# A minibinder against a ribonuclease P protein

The starting design is a helical minibinder of 93 residues, set against the ribonuclease P protein component of Candidatus Absconditabacteria. All structures and binding effects described here are predicted, and none has been measured.

Target sequence: MLKKRYKLTGKDINFLFKKQNIVHGKYFSFFWFYQYPNRKYNQFAFQVPLKLSKKATTRNFIKRQLFEYIKKKQYEKKTFNGGYYKVFIVFNKKTIAFLKENVESEQKKLIKEQILDFFAFSFNNLNKFLGKR

Starting binder sequence: SLEIELDSTLSETQKFIFQMLLFLIELVREEGPGVSRKKREDIVNDQTERIEDKKVKNLIYKLFMALAPQVEGKSRDERVRIVHEAVVKNYPQ

A model of the two together, with the target as the first chain:
Amino acid sequence: MLKKRYKLTGKDINFLFKKQNIVHGKYFSFFWFYQYPNRKYNQFAFQVPLKLSKKATTRNFIKRQLFEYIKKKQYEKKTFNGGYYKVFIVFNKKTIAFLKENVESEQKKLIKEQILDFFAFSFNNLNKFLGKR
Amino acid sequence: SLEIELDSTLSETQKFIFQMLLFLIELVREEGPGVSRKKREDIVNDQTERIEDKKVKNLIYKLFMALAPQVEGKSRDERVRIVHEAVVKNYPQ
């Protein structure tokens, strides 16, 4: 599991919303800002919407899969053109629609496969944008 | 986006300071005309309280308190130019 220090706080998320630096990926949108000076790591947070599932256990399962993917890829330690960032990740409306059948039928293996595929694809958009900075 | 048009030759720290100053100035503008010095102090202290680098934190405070009244009433392009010049001058690479 990704350690707490690599996760954003509520204050971070509010700041990112106000700042409105956004990269629109196909399945996710990324609110971003430069990391504090001297902090040599990225920080992440996800919003898993109630529209996707009203069951907290399902939303927590999805969030866990996404954080475990970040940890597996070591994205908390990755530089983007020598820099580190704060990134808040939000599901696009169509992503909710694509996942809904598997979520409603509680097909955990299919949910995991689908969400990680969508995230990996969309993260490439973020990586490309931040790498050019 | 504004970040895409920023001077890509700035260091990471210069970019952080630059973008924080622009954000703080926008917060003051949202308060409307005639914002008091005390209110500006409250805004910058609240938004920078978690910055760990004391030199960066103090510089943001100093530049914001000087620049916010200076850029009042100026166009967005002019405000960006003034802030950019201040960052390069006061935090050189």
């Amino acid at each position: 599991m990704l350690k707490k220090r690599y996760k954003l706080t509520g204050k971070d998320i509010n700041f990112l919303f106000k700042k409105q630096n956004i990269v629109h990926g196909k399945y996710f949108s990324f609110f971003w800002f430069y990391q504090y000076p001297n902090r040599k790591y990225n920080q992440f947070a996800f919003q898993v919407p109630l529209k996707l599932s009203k069951k907290a256990t399902t939303r927590n399962f999805i969030k866990r899969q996404l954080f475990e993917y970040i940890k597996k890829k070591q994205y908390e330690k990755k530089t983007f053109n020598g820099g580190y960032y704060k990134v808040f990740i939000v599901f696009n409306k169509k992503t909710i629609a694509f996942l809904k059948e598997n979520v409603e039928s509680e097909q955990k293996k299919l949910i995991k496969e689908q969400i990680l595929d969508f995230f990996a694809f969309s993260f490439n958009n973020l990586n490309k944008f931040l790498g050019k900075r | 986006s504004l970040e895409i048009e920023l001077d890509s030759t700035l260091s990471e720290t210069q970019k952080f300071i630059f973008q924080m100053l622009l954000f703080l100035i926008e917060l003051v503008r949202e308060e409307g005309p005639g914002v008091s010095r005390k209110k500006r102090e409250d805004i910058v202290n609240d938004q920078t309280e978690r910055i760990e680098d004391k030199k960066v934190k103090n510089l943001i405070y100093k530049l914001f308190m000087a620049l916010a009244p200076q850029v009042e009433g100026k166009s967005r392009d002019e405000r960006v130019r003034i802030v950019h010049e201040a960052v390069v001058k006061n935090y050189p690479q």

The binder lays its second helix across a target helix bearing F15, K18 and K19 and a strand and loop running from F33 to P37. Its third helix and the following loop reach toward target K11, D12, Y36 and R39. Every substitution below is in the binder, and each mutant is made from, and compared with, the running best.

## 1. Positions 3 and 15

The mutant with E to M at position 3 and K to L at position 15 is predicted to bind less strongly. Binder E3, in helix 1, makes no lasting target contact, while K15, in helix 2, lies against target Y34. The mutant cannot be placed reliably on the target, and neither substitution can be singled out. The starting design remains the running best.

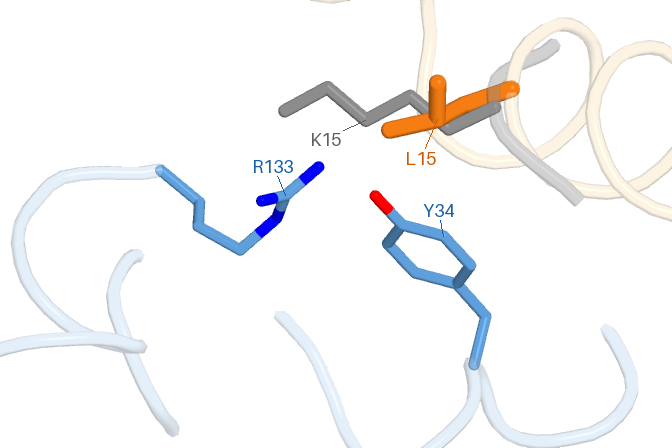
K to L at position 15 beside target Y34 and R133, with the old side chain gray, the new one orange and target residues blue. Only one of the repeated predictions is pictured each time, with dashes for its possible hydrogen bonds; only those that persist from model to model count as bonds in the text.

## 2. Positions 19 and 23

Q to S at position 19 with F to L at position 23 is predicted to be strongly affinity-reducing. In helix 2, binder Q19 hydrogen-bonds to target K19 and touches F33 and Y34, while binder F23 covers target F15, K18 and K19. Both replacements are smaller and may leave this surface poorly filled, though the mutant's placement is too uncertain to show it.

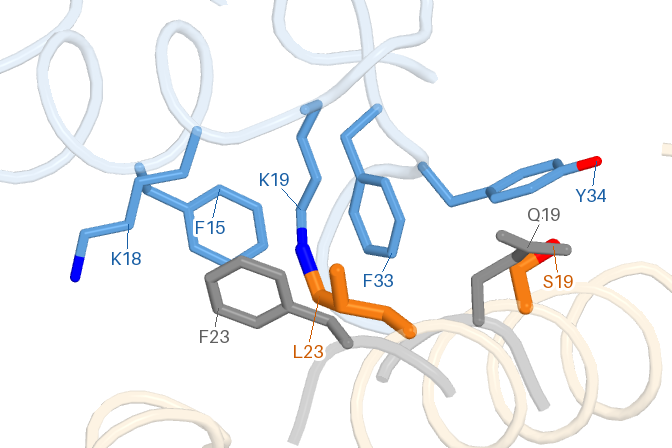
Q to S at position 19 and F to L at position 23, with target F15, K18, K19, F33 and Y34.

## 3. Position 7

D to E at position 7 is predicted to be favorable for binding. The aspartate, in helix 1, has no regular partner. The glutamate rests against target Y34, hydrogen-bonds to it and forms a salt bridge with target R133. One extra methylene apparently brings the same charge within reach. This mutant becomes the running best.

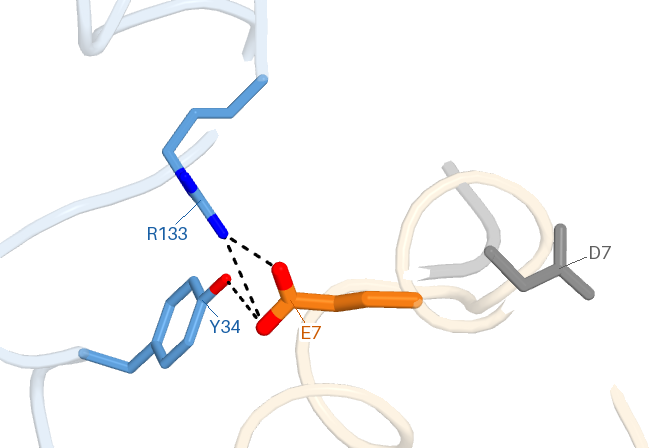
D to E at position 7, with target Y34 and R133.

## 4. Position 50

The computed effect of R to I at position 50 is detrimental. Both side chains touch target K11 and Y36 from the loop after helix 3, and binder E49 gains a contact with K11. The contacts do not explain the decline, although this site may prefer a polar residue.

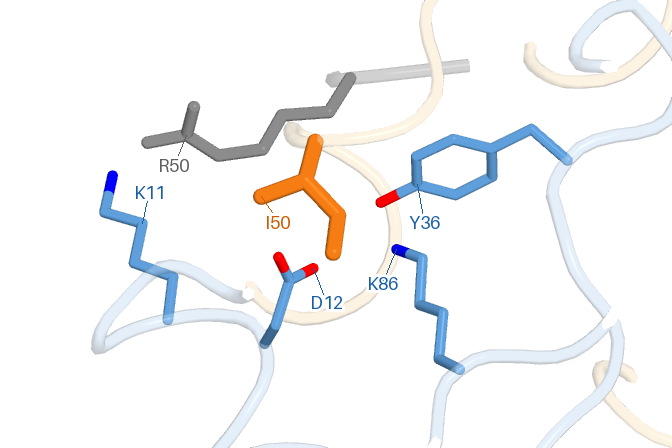
R to I at position 50, with target K11, D12, Y36 and K86.

## 5. Position 16

Predicted binding worsens with F to W at position 16. The phenylalanine, in helix 2, lies along target F33 through P37. Tryptophan adds a hydrogen bond to the backbone of target Y34 but leaves Q35, and binder R50 picks up target T9. Binder M20 and V56 lose target F33 and P37, respectively, which suggests that the larger ring pushes neighboring surfaces apart.

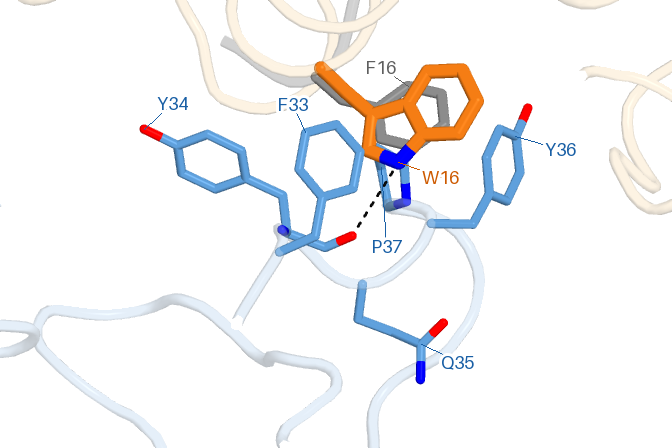
F to W at position 16, with target F33 through P37.

## 6. Position 20

M to F at position 20 is classed as affinity-neutral in the prediction. Either side chain extends from helix 2 to target F15 and F33. A flexible thioether and an aromatic ring seem to serve this hydrophobic patch about equally, and the running best keeps methionine.

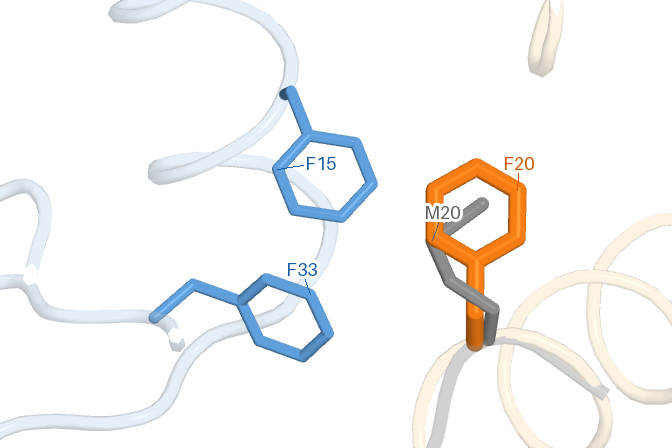
M to F at position 20, with target F15 and F33.

## 7. Position 16

The mutant with F to Y at position 16 is expected to bind less strongly. Tyrosine meets the same stretch, target F33 through P37, so the contacts offer no clear cause. Its hydroxyl gains no hydrogen bond to the target and may be costly to bury.

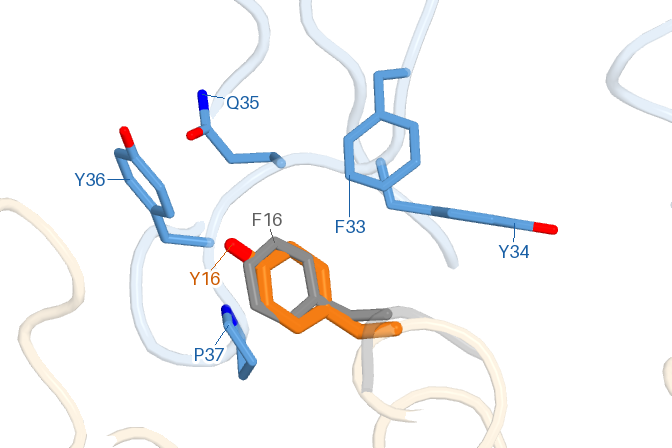
F to Y at position 16, with target F33 through P37.

## 8. Positions 7 and 70

E to D at position 7 with Q to E at position 70 is predicted to be affinity-reducing. Shortening the binder's side chain at 7 removes its contacts with target Y34 and R133. Position 70, in helix 4, stays clear of the target. Its contribution is unknown, but mutant 3 suggests that the reversal at 7 is enough to account for a decline.

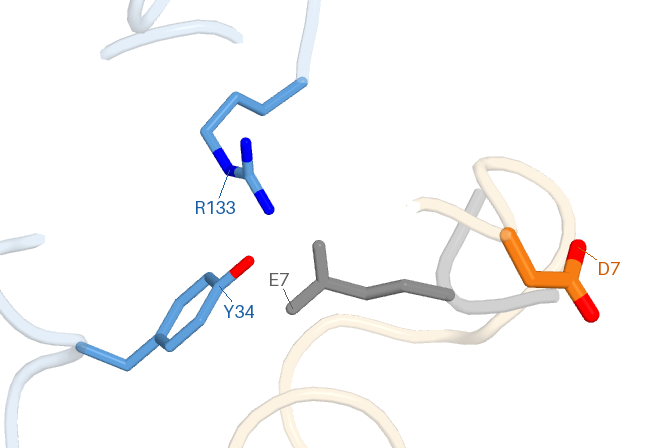
E to D at position 7, with target Y34 and R133.

## 9. Positions 4 and 50

I to E at position 4 with R to E at position 50 is predicted to be highly favorable for binding. Position 4, in helix 1, has no persistent target contact before or after. Binder E50 keeps target Y36, loses K11 and sits near the like charge of D12, so local contacts do not explain the gain. Added negative charge may suit this lysine-rich target, but the credit cannot be divided between the substitutions. Both enter the running best.

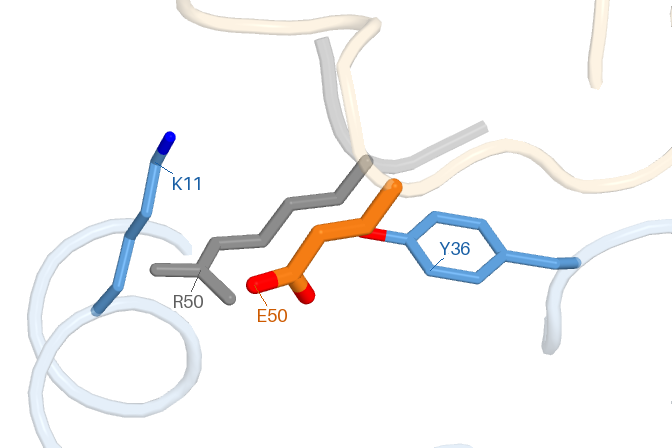
R to E at position 50, with target K11 and Y36.

## 10. Position 16

The modelled effect of F to N at position 16 is severely detrimental. The ring that spans target F33 through P37 gives way to a small polar amide, and no dependable binding arrangement emerges. The loss of so much nonpolar surface is the likely cause.

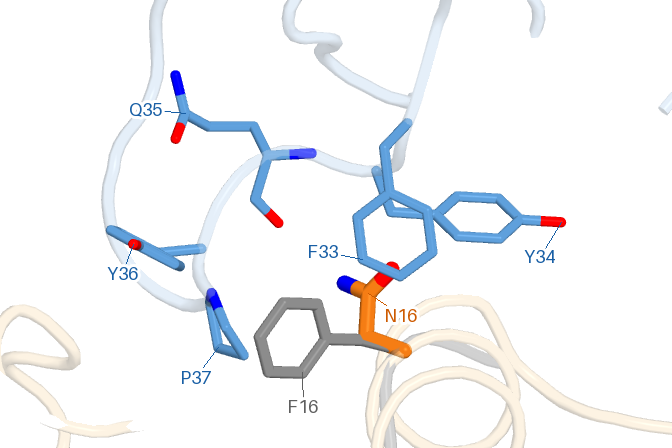
F to N at position 16, laid onto the earlier design's pose, with target F33 through P37.

## 11. Positions 7 and 15

Predicted binding worsens sharply with E to Y at position 7 and K to R at position 15. Both original residues engage target Y34, and binder E7 also pairs with target R133. Tyrosine cannot supply that charge, and arginine brings a bulkier tip. Either could matter, and the mutant's position on the target is unresolved.

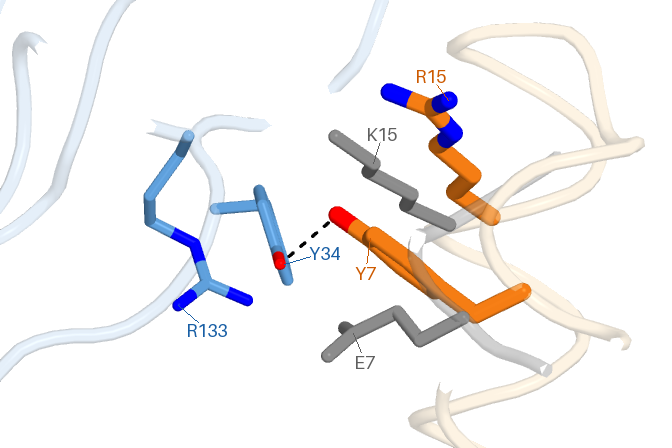
E to Y at position 7 and K to R at position 15, with target Y34 and R133.

## 12. Position 23

F to H at position 23 is classed as affinity-reducing in the prediction. Histidine retains the contacts with target F15, K18 and K19. Its smaller, more polar ring is probably a poorer match for a phenyl group and the hydrocarbon stems of lysines.

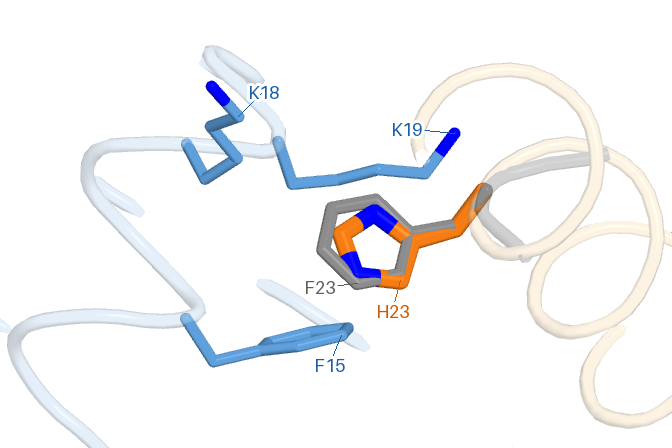
F to H at position 23, with target F15, K18 and K19.

## 13. Position 30

The mutant with E to D at position 30 is predicted to bind about as strongly. Neither acid at this helix 2 position holds a target contact, and the charge is unchanged. The running best keeps glutamate.

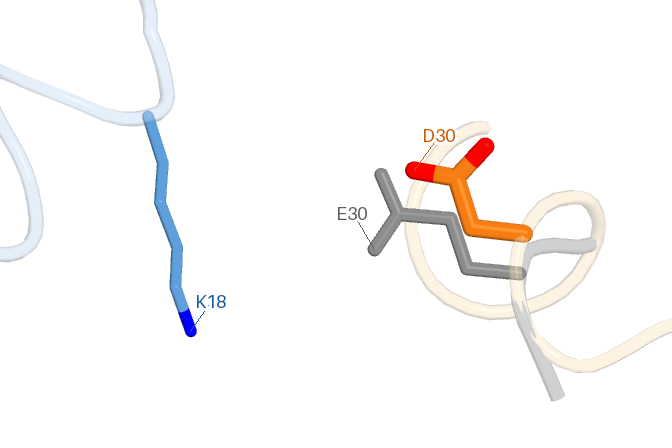
E to D at position 30, with target K18.

## 14. Position 7

E to Q at position 7 is predicted to be strongly affinity-reducing. Glutamine preserves the hydrogen bond to target Y34 but not the salt bridge with R133, and binder Q19 loses its packing against target K19. Since glutamine matches glutamate in length, this position appears to need charge as well as reach.

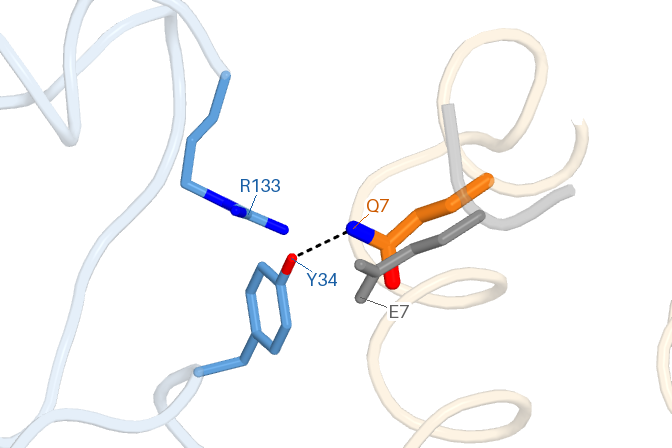
E to Q at position 7, with target Y34 and R133.

## 15. Position 19

Q to W at position 19 is predicted to be very unfavorable for binding. Glutamine touches target F33 and both contacts and hydrogen-bonds to target K19. Tryptophan meets F33 and Y34 but gives up K19. Aromatic bulk seems a poor exchange for an amide that can accept a hydrogen bond from lysine.

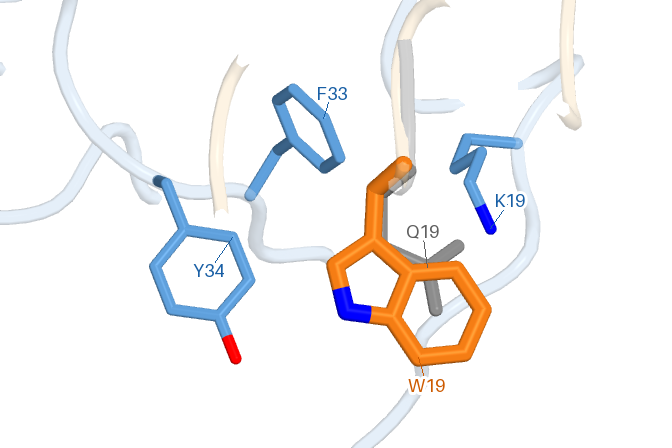
Q to W at position 19, with target K19, F33 and Y34.

## 16. Position 51

The computed effect of I to E at position 51 is severely detrimental. The isoleucine, in the loop after helix 3, leans on target Y36. Glutamate loses that contact, and the binder shifts, breaking the links from its D46 and E49 to target K11. Binder I43 and V44 now reach target F15 and Y36, while binder K39 approaches the like charge of target K18. The isoleucine probably helps hold this region in register.

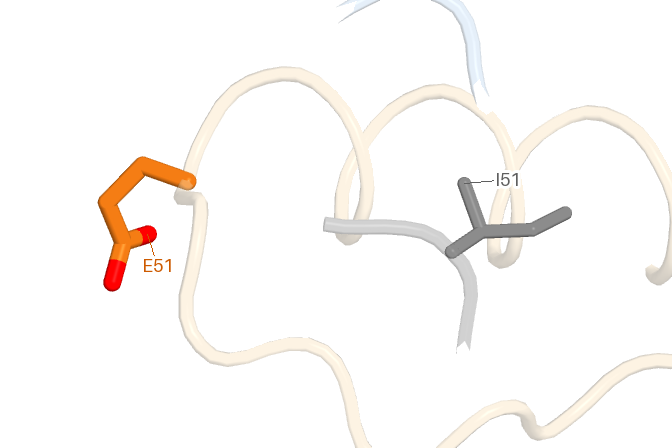
I to E at position 51, with the old binder laid onto the new pose and no target residue near enough to draw.

## 17. Position 16

Predicted binding worsens greatly with F to W at position 16, now in a binder carrying E4 and E50. As before, tryptophan gains a hydrogen bond to the backbone of target Y34 while binder M20 and V56 lose target F33 and P37. Binder E7 gains packing against Y34, but Q19 loses its packing against target K19. Crowding is again the likely explanation.

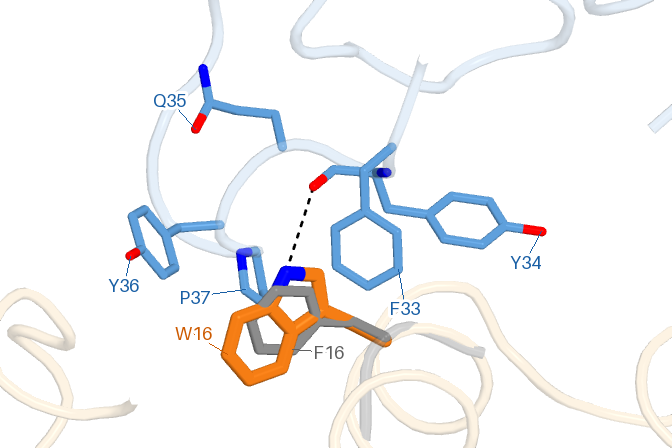
F to W at position 16, with target F33 through P37.

## 18. Position 12

E to M at position 12 is classed as affinity-enhancing in the prediction. The glutamate, in helix 2, only grazes target Y34, G83 and Y85. Methionine settles against Y34 and G83, where a flexible nonpolar chain plausibly fits better than a carboxylate. This mutant becomes the running best.

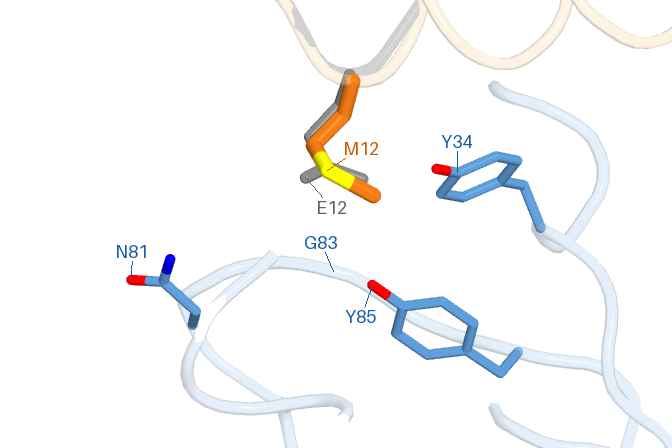
E to M at position 12, with target Y34, N81, G83 and Y85.

## 19. Position 50

The mutant with E to D at position 50 is expected to bind about as strongly. Aspartate keeps the contact with target Y36 and no longer lies close to target D12. Relieving that apparent repulsion brings no clear benefit, so the running best keeps glutamate.

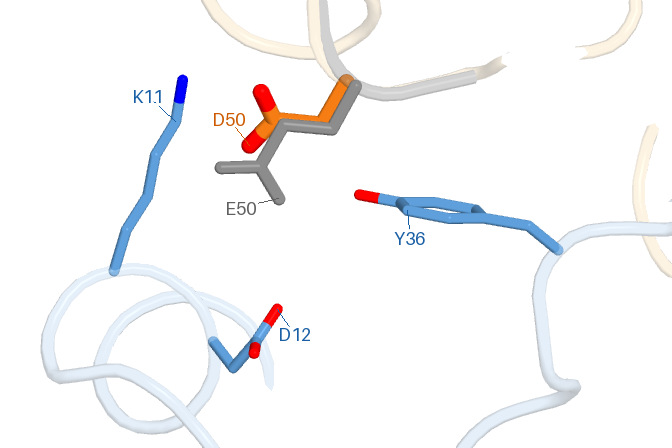
E to D at position 50, with target K11, D12 and Y36.

## The resulting design

The best design overall is mutant 18, which carries I to E at position 4, D to E at position 7, E to M at position 12 and R to E at position 50. Its interface is modelled with confidence, and it is predicted to bind far better than the starting design.

Final binder sequence: SLEEELESTLSMTQKFIFQMLLFLIELVREEGPGVSRKKREDIVNDQTEEIEDKKVKNLIYKLFMALAPQVEGKSRDERVRIVHEAVVKNYPQ

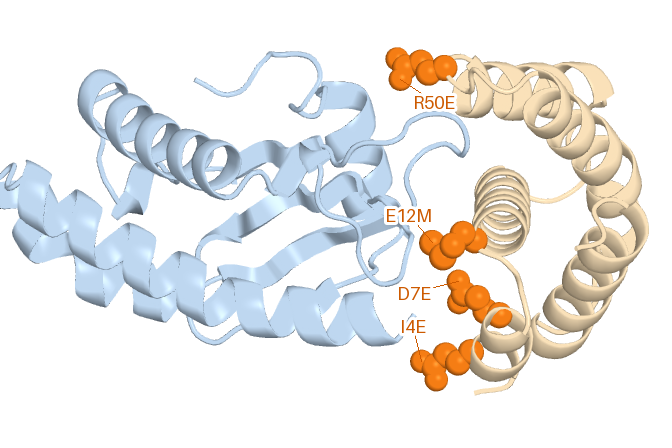
The final complex, with the target pale blue, the binder pale orange and side chains that differ from the start as orange spheres.

## What this target wants

The predictions favor a closely fitted hydrophobic center on helix 2. Binder F16, along target F33 through P37, fares better than a larger, hydroxylated or small polar replacement. Phenylalanine is preferred to histidine at binder position 23, position 20 accepts methionine or phenylalanine, and position 12 benefits from methionine against target Y34 and G83. In the loop, binder I51 supplies a nonpolar contact with target Y36.

Around this center, the predictions favor glutamate at binder position 7, with the length and charge to reach target R133, and glutamine at position 19 to meet target K19. Either acid serves at position 50, although the gain with glutamate appears only alongside E4. Binder K15 is changed only in paired substitutions, so its own role remains uncertain.

The predictions argue against added bulk at positions 16 and 19, shortening or neutralizing the acid at 7, isoleucine at 50 and an acid at 51. Negative charge appears useful on this basic target, provided it does not displace a well-seated hydrophobic side chain.